Editing a minibinder against a Hint domain-containing protein

The target is a Hint domain-containing protein from Rotaria sordida.

Target sequence: MFFEQRSEVTLVKTPICFSGDSWLQLSDGRRQNIEQLQSGENLLAFDGSNVVASEIMFILDKNAYAQALFYTLETASNHTISLSAEHLIPVVSEKGISIYIPVERIKAGHHSLYVLSDDGILSQSLVIRVSIQMKIGYFAPLTTSETVLVNNVVASCFSHVHNIAMAQLSMTPVRWYYKVARYFGFMKHFDSRNDILSQNGLHWIPQIMFNLV

Starting minibinder: SKEEEIEKKLVELLKEILDAKDEKEQEKALNKVLKYLKENGEIAIEYYNPFAAFLIDNGMKDKAKRILEAVLESKYANDLAKKMAKAFLKYINQ

Modelled complex:
Amino acid sequence: MFFEQRSEVTLVKTPICFSGDSWLQLSDGRRQNIEQLQSGENLLAFDGSNVVASEIMFILDKNAYAQALFYTLETASNHTISLSAEHLIPVVSEKGISIYIPVERIKAGHHSLYVLSDDGILSQSLVIRVSIQMKIGYFAPLTTSETVLVNNVVASCFSHVHNIAMAQLSMTPVRWYYKVARYFGFMKHFDSRNDILSQNGLHWIPQIMFNLV
Amino acid sequence: SKEEEIEKKLVELLKEILDAKDEKEQEKALNKVLKYLKENGEIAIEYYNPFAAFLIDNGMKDKAKRILEAVLESKYANDLAKKMAKAFLKYINQ
């Protein structure tokens, strides 16, 4: 049988992340593998209308070696992205309505993604295939705009589960904490020396925030 | 904006408490912080937990506890803010 796998397939509980083979474009034009991202780097993101530069504040979760199941979306423009089932992504419906939905609700032939061409033009590209793939590595970057372009596809930094819990939390104080930590030099590079190390080398504050959601 | 004004003032107050030379000066600076947070409580409540986090990271756990406890007593704090304050308190008490 030649049909795409649907969201009803039993999934191993996976982190709500992007796959480890993902890349992002830095604001200076370089492509960076997701596993090499660091706090403070500026990359391309989406402000609801335009591609903008946005700064990585934290890596909320990461593991370069674990295997996980991802939904892989392929578009008519040959853009692809692999992310967790409950990850939020902006789509355009057949009626032209733009909304954020969980990836598991995306239907090939019915939803388009926002994609950036190599010429720097943001456009809509129809999803032509949805599949479930096992991939090595998962990463959850958080930017100041709360959005990110991954493989030149616009996505949210949040999942459906995180969005419900995070609705009670304004992002303003998180951005303030990050800016102040950078200003005073309190936040050592998350992948370097840290007075309080957490799982995967992350700072204790993002670790606590992640576990509360 | 009012938020930007509060943010800038809190940076000034954080610097004052971190630069304090002894416990007496630290206590005076903390009282200024608590007074400022209380006077601006409806908007400033969002900044209590992250302010306390800076104090924890700088070895001022007893000062941070006072701010976190103020979150738990605040009429402006939502459930998530209170859960975060409790988690921070648990972290420093280990």

Every structure and outcome here is a computational prediction, not a measurement.

Does K15Y+L80W make a stronger binder, a weaker one, or no change? Weaker, by prediction. In binder helix 1, K15 only grazes target F184, whereas tyrosine lies against Y183 and F184. In helix 4, tryptophan keeps leucine's contacts with target Q168 and L169, hydrogen-bonds to Q168 and reaches L212. These gains leave the decline unexplained, and the starting design remains the parent sequence.

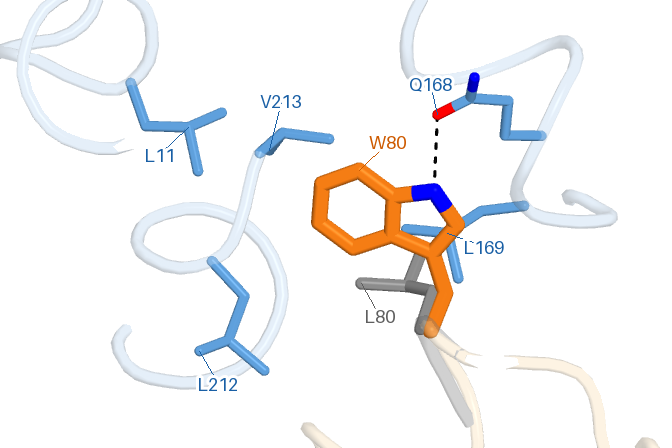
L80W near target Q168, L169 and L212, with the old side chain gray, the new one orange and target residues blue. These views use one predicted model apiece and draw its polar contacts as dashes; some don't hold up in repeat predictions, and the text doesn't count them.

Is L14Q+N58F beneficial, detrimental or neutral? Detrimental, the prediction says. Binder L14 originally rests on target F184, and N58, in helix 2, on F186. Polar glutamine may suit an aromatic surface poorly, and phenylalanine may be too bulky at 58, but the variant's placement is too uncertain to tell.

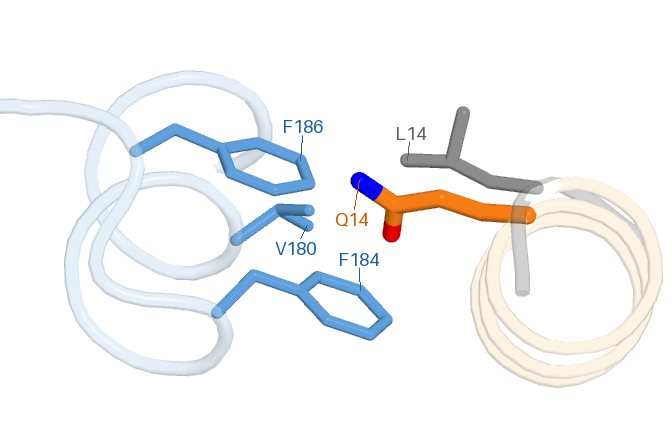
L14Q overlaid on the earlier pose, beside target V180, F184 and F186.

True or false: would E7Q+D57E favor predicted binding? True. Binder residue 7 stays against target W176 but loses a backbone hydrogen bond. The longer glutamate at 57 keeps hydrogen bonds to target H203 and W204 and gives up the one to Y177, which binder A53 now touches. The contacts offer no clear reason for the gain. Both edits enter the parent sequence.

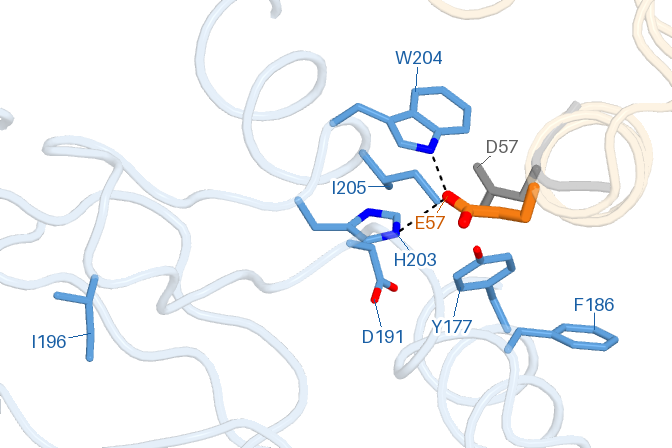
D57E among target Y177, H203, W204 and I205.

Would the design bind better or worse after L18K+N78L? Far worse, apparently, with no reliable pose predicted. In the parent sequence, binder L18 lies on target F186, and loop residue N78 just brushes Q168. A charge replacing that hydrophobic contact is a plausible cause, though the loop edit may contribute.

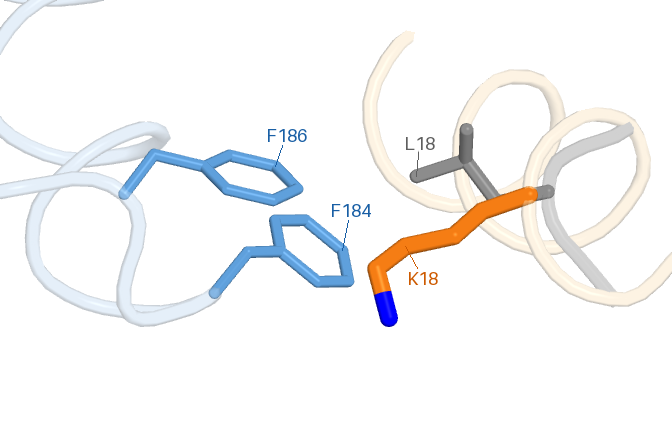
L18K beside target F184 and F186.

Were the binder to carry F54L+Y91K, how would it fare? Likely better than the parent sequence. Leucine in helix 2 meets the same target residues as phenylalanine: W176, Y177, V180, A181 and F186. Lysine in helix 4 lies against target W204 as tyrosine did, presumably using its hydrocarbon stem. Binder P50 also reaches target M209, although E57 loses its hydrogen bond to W204. The smaller leucine may let the helix settle more comfortably. Both edits are carried forward.

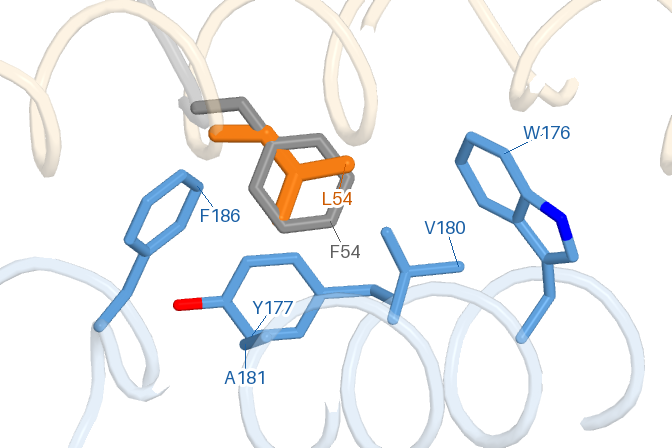
F54L amid target W176, Y177, V180, A181 and F186.

What happens to binding if the next step introduces L54F+F88M? It is predicted to decrease. Restoring phenylalanine at 54 reaches the same target residues as leucine. Meanwhile, binder F88 spans target W204, I205, I208 and M209, whereas methionine hardly reaches I208. Losing the ring's broad hydrophobic cover is a reasonable explanation, but the reversal at 54 could also matter.

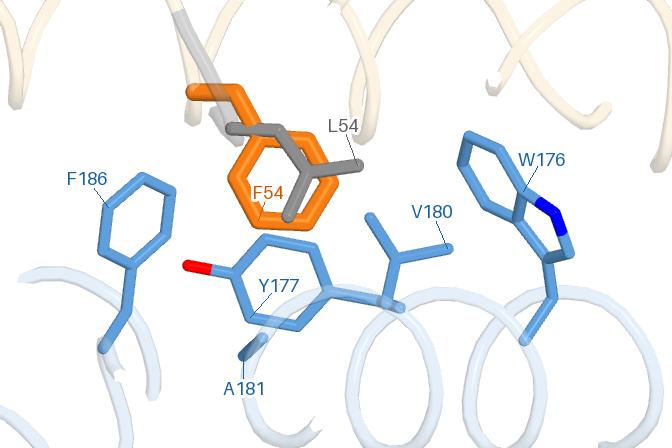
L54F with target W176, Y177, V180, A181 and F186.

Where does I56V+K91F belong: stronger, weaker or unchanged? Weaker, as modelled. Valine at binder position 56 still touches target W204, and phenylalanine at 91 adds I208 to lysine's contact with W204. Elsewhere, binder E57 loses target I205, M84 loses I208, and K83 loses a hydrogen bond to N211. An added aromatic contact may not make up for looser packing nearby.

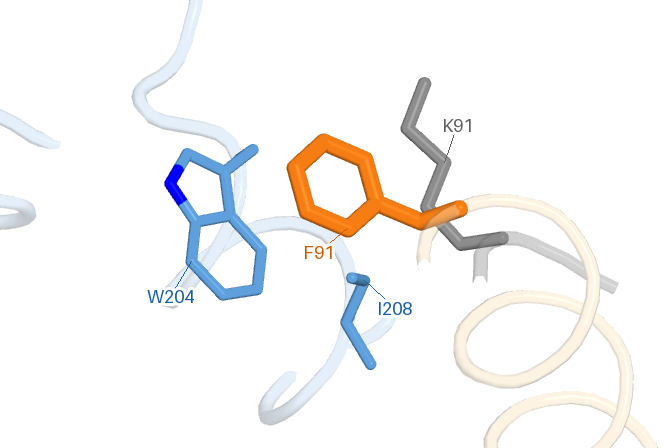
K91F beside target W204 and I208.

Which label fits Y47P+A53I: beneficial, detrimental or neutral? Strongly detrimental in the prediction, which finds no dependable arrangement for the pair. In the parent sequence, binder Y47 covers target P173 and W176, and A53 sits against Y177. Proline removes the aromatic ring and could distort helix 2, while isoleucine demands more room than alanine.

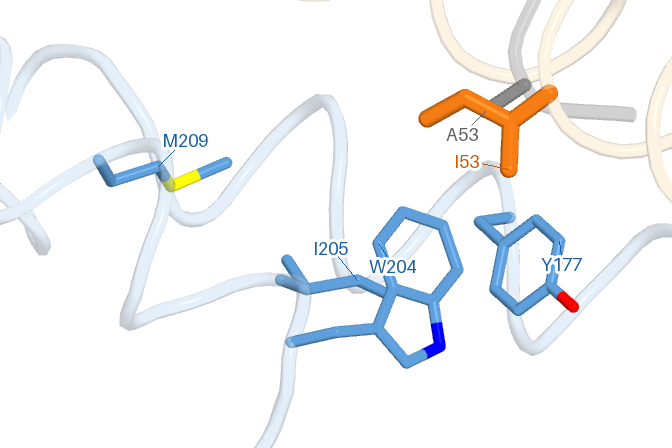
A53I near target Y177, W204, I205 and M209.

Is it true that L18Y+A85G would favor binding? True, according to the prediction. Binder L18, by now resting on target F184, gives way to a tyrosine against F186, a reasonable pairing of aromatic rings. Position 85, in helix 4, has no lasting target contact before or after. Binder P50 gains target P173, A53 gains I205, and E57 hydrogen-bonds to H203, while a few other contacts fade. Tyrosine is the more direct explanation, but glycine could act through the fold. Both join the parent sequence.

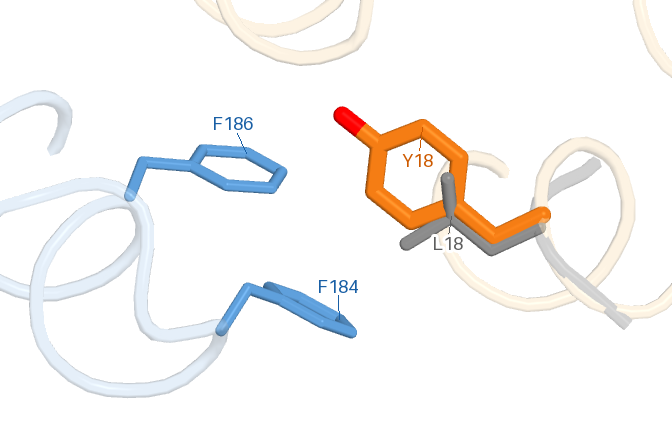
L18Y beside target F184 and F186.

Is binding better or worse after Q7M+F88M? Worse, the model suggests. Methionine at binder position 7 keeps target W176, adds a backbone hydrogen bond to it and reaches T172. At 88, methionine holds only I208, giving up target W204, I205 and M209. F88M has now accompanied a decline with different partners, which points to the ring's value without isolating it.

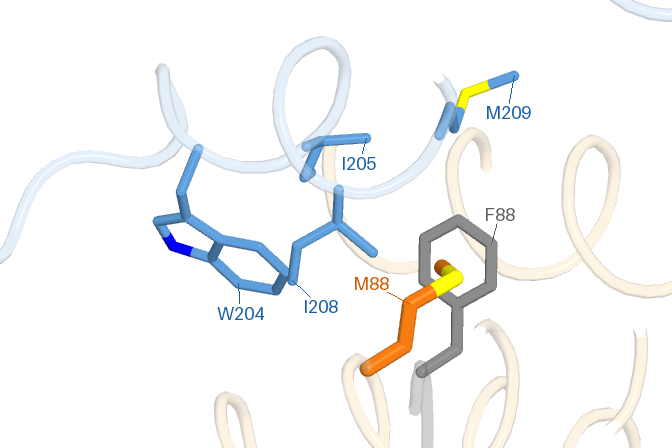
F88M facing target W204, I205, I208 and M209.

How would a binder carrying E46D+L80M fare? Likely worse than the parent sequence. In binder helix 2, E46 only skims target S170 and P173, and the shorter aspartate settles on P173. Methionine at 80 keeps target Q168 but loses leucine's contact with L169. Leucine's compact, branched shape may fit here better than either methionine or tryptophan.

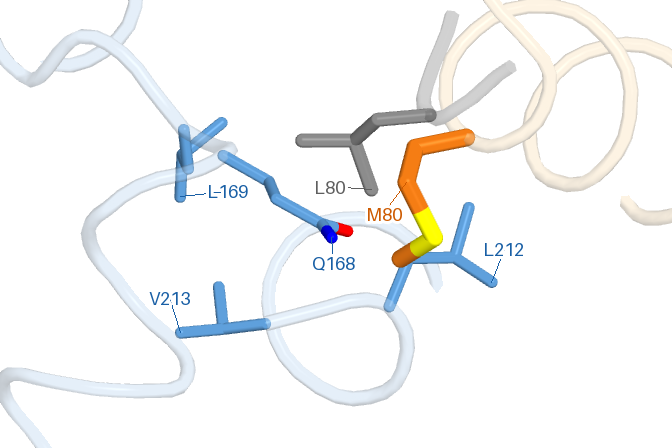
L80M near target Q168, L169 and L212.

What happens to binding with V11L+A87G? It is expected to stay about the same. Leucine at binder position 11 trades valine's contact with target W176 for V180, and glycine at 87 nearly abandons alanine's contact with I208. Binder L14 loses target F184, while E46 and K83 gain hydrogen bonds to S170 and N211. Gains and losses may cancel, and the parent sequence stays.

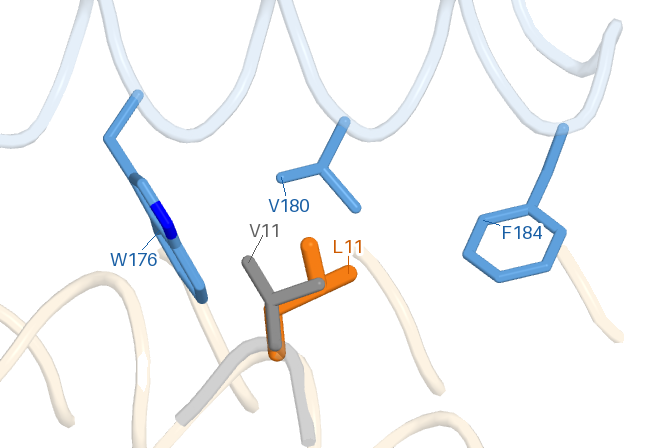
V11L among target W176, V180 and F184.

Does A53I+I56K give a stronger binder, a weaker one, or no change? A weaker one, computationally. Isoleucine at binder position 53 keeps target Y177 and exchanges I205 for W204. Lysine at 56 makes no lasting contact where isoleucine covered W204 and I205, and neighboring E57 loses its hydrogen bond to target H203. Both crowding at 53 and lost hydrophobic cover at 56 are plausible causes.

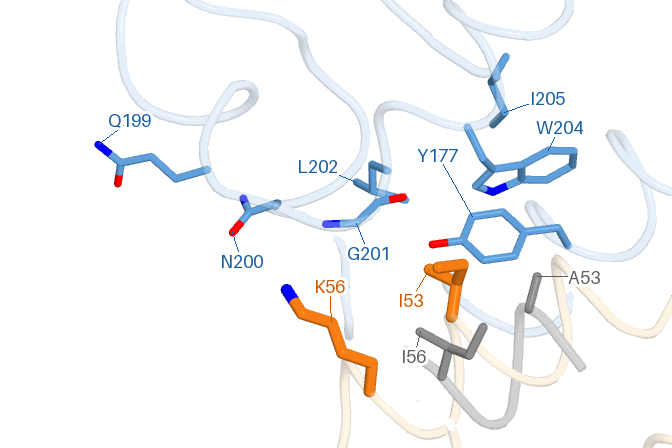
A53I+I56K near target Y177, W204 and I205.

Would you call P50D+E57I beneficial, detrimental or neutral? Severely detrimental by prediction, with the binder's position left uncertain. Binder P50 had rested on target P173 and W176, and E57 had hydrogen-bonded to Y177 and H203. Aspartate puts a charge at a nonpolar contact, and isoleucine's side chain cannot form hydrogen bonds, so either could be responsible.

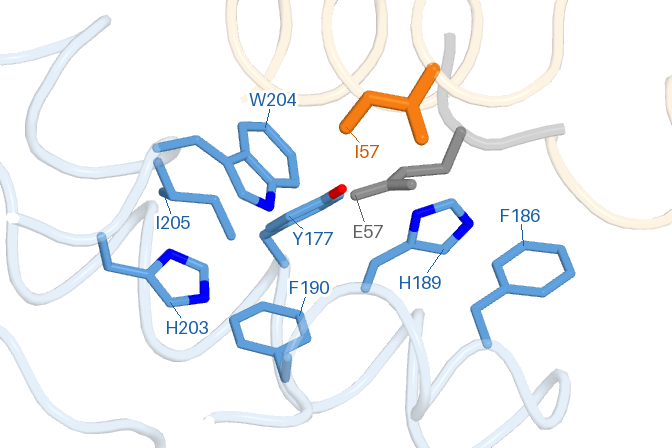
E57I among target Y177, F186, H203 and I205.

True or false: would Y47H+A53S favor binding? False; it is predicted to disfavor binding greatly, and no trustworthy pose emerges. Histidine is smaller and more polar than the binder tyrosine covering target P173 and W176. Serine brings a hydroxyl to where alanine meets target Y177 and I205. Both positions may need their nonpolar surface, though Y47 has only been changed alongside A53.

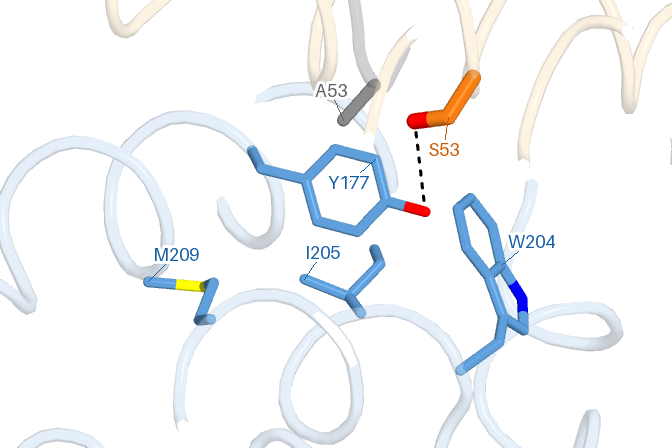
A53S near target Y177, W204 and I205.

Would the design bind better or worse after E3D+K91Q? Neither; predicted binding is similar. At the start of binder helix 1, aspartate rests on target T172, which glutamate merely grazed. Glutamine at 91 preserves lysine's contacts with target W204 and I208, suggesting that the positive charge is dispensable. The parent sequence is kept.

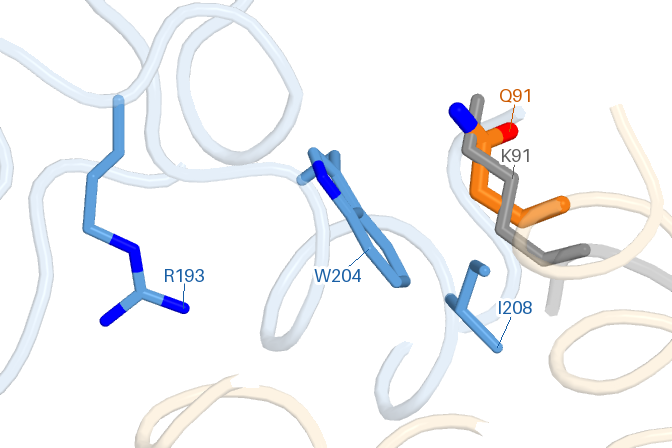
K91Q near target R193, W204 and I208.

Were the binder to carry L14F+K91D, how would it compare? Likely worse than the parent sequence. Phenylalanine at 14 keeps target F184 and adds F186, but aspartate at 91 loses hold of W204 and I208. The pose shifts, separating binder A53 from target I205 and I56 from W204. Aspartate may be too short and polar for this surface, or the larger ring at 14 may displace the binder.

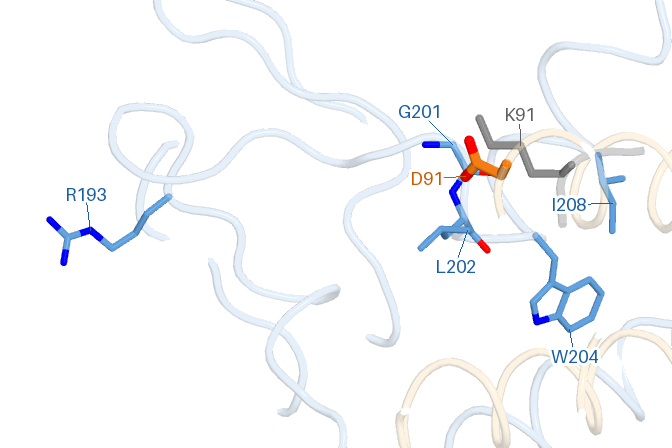
K91D near target R193, W204 and I208.

The best design overall carries E7Q+L18Y+F54L+D57E+A85G+Y91K. It is predicted to bind far better than the start, with a confidently modelled interface.

Final sequence: SKEEEIQKKLVELLKEIYDAKDEKEQEKALNKVLKYLKENGEIAIEYYNPFAALLIENGMKDKAKRILEAVLESKYANDLAKKMGKAFLKKINQ

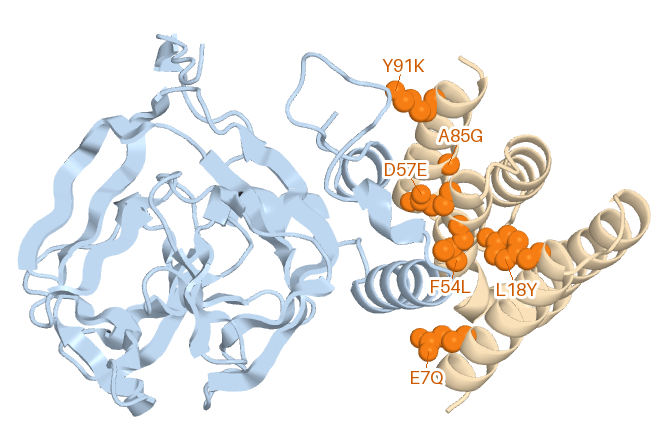
The final complex, with the target pale blue, the binder pale orange and side chains that differ from the start as orange spheres.

What, then, does this target want? Because the edits came in pairs, each preference is an inference, but the predictions favor close hydrophobic cover of its aromatic-rich helices. Binder helix 2 carries the center: tyrosine at 47 and proline at 50 against target P173 and W176, a small alanine at 53, leucine at 54 amid W176, Y177, V180, A181 and F186, and isoleucine at 56 on W204 and I205. Glutamate at 57 supplies the polar anchor to target Y177 and H203.

On one flank, the predictions favor binder Q7, L10 and V11 along target W176, leucine at 14 on F184 and tyrosine at 18 on F186. On the other, they favor leucine at 80 on target L169, phenylalanine at 88 across W204, I205, I208 and M209, and a long polar side chain, lysine or glutamine, at 91. They argue against charges at binder positions 18, 50 and 56, aspartate at 91, methionine at 88, replacing Y47 or E57, and enlarging A53. Extra contacts alone do not assure better predicted binding.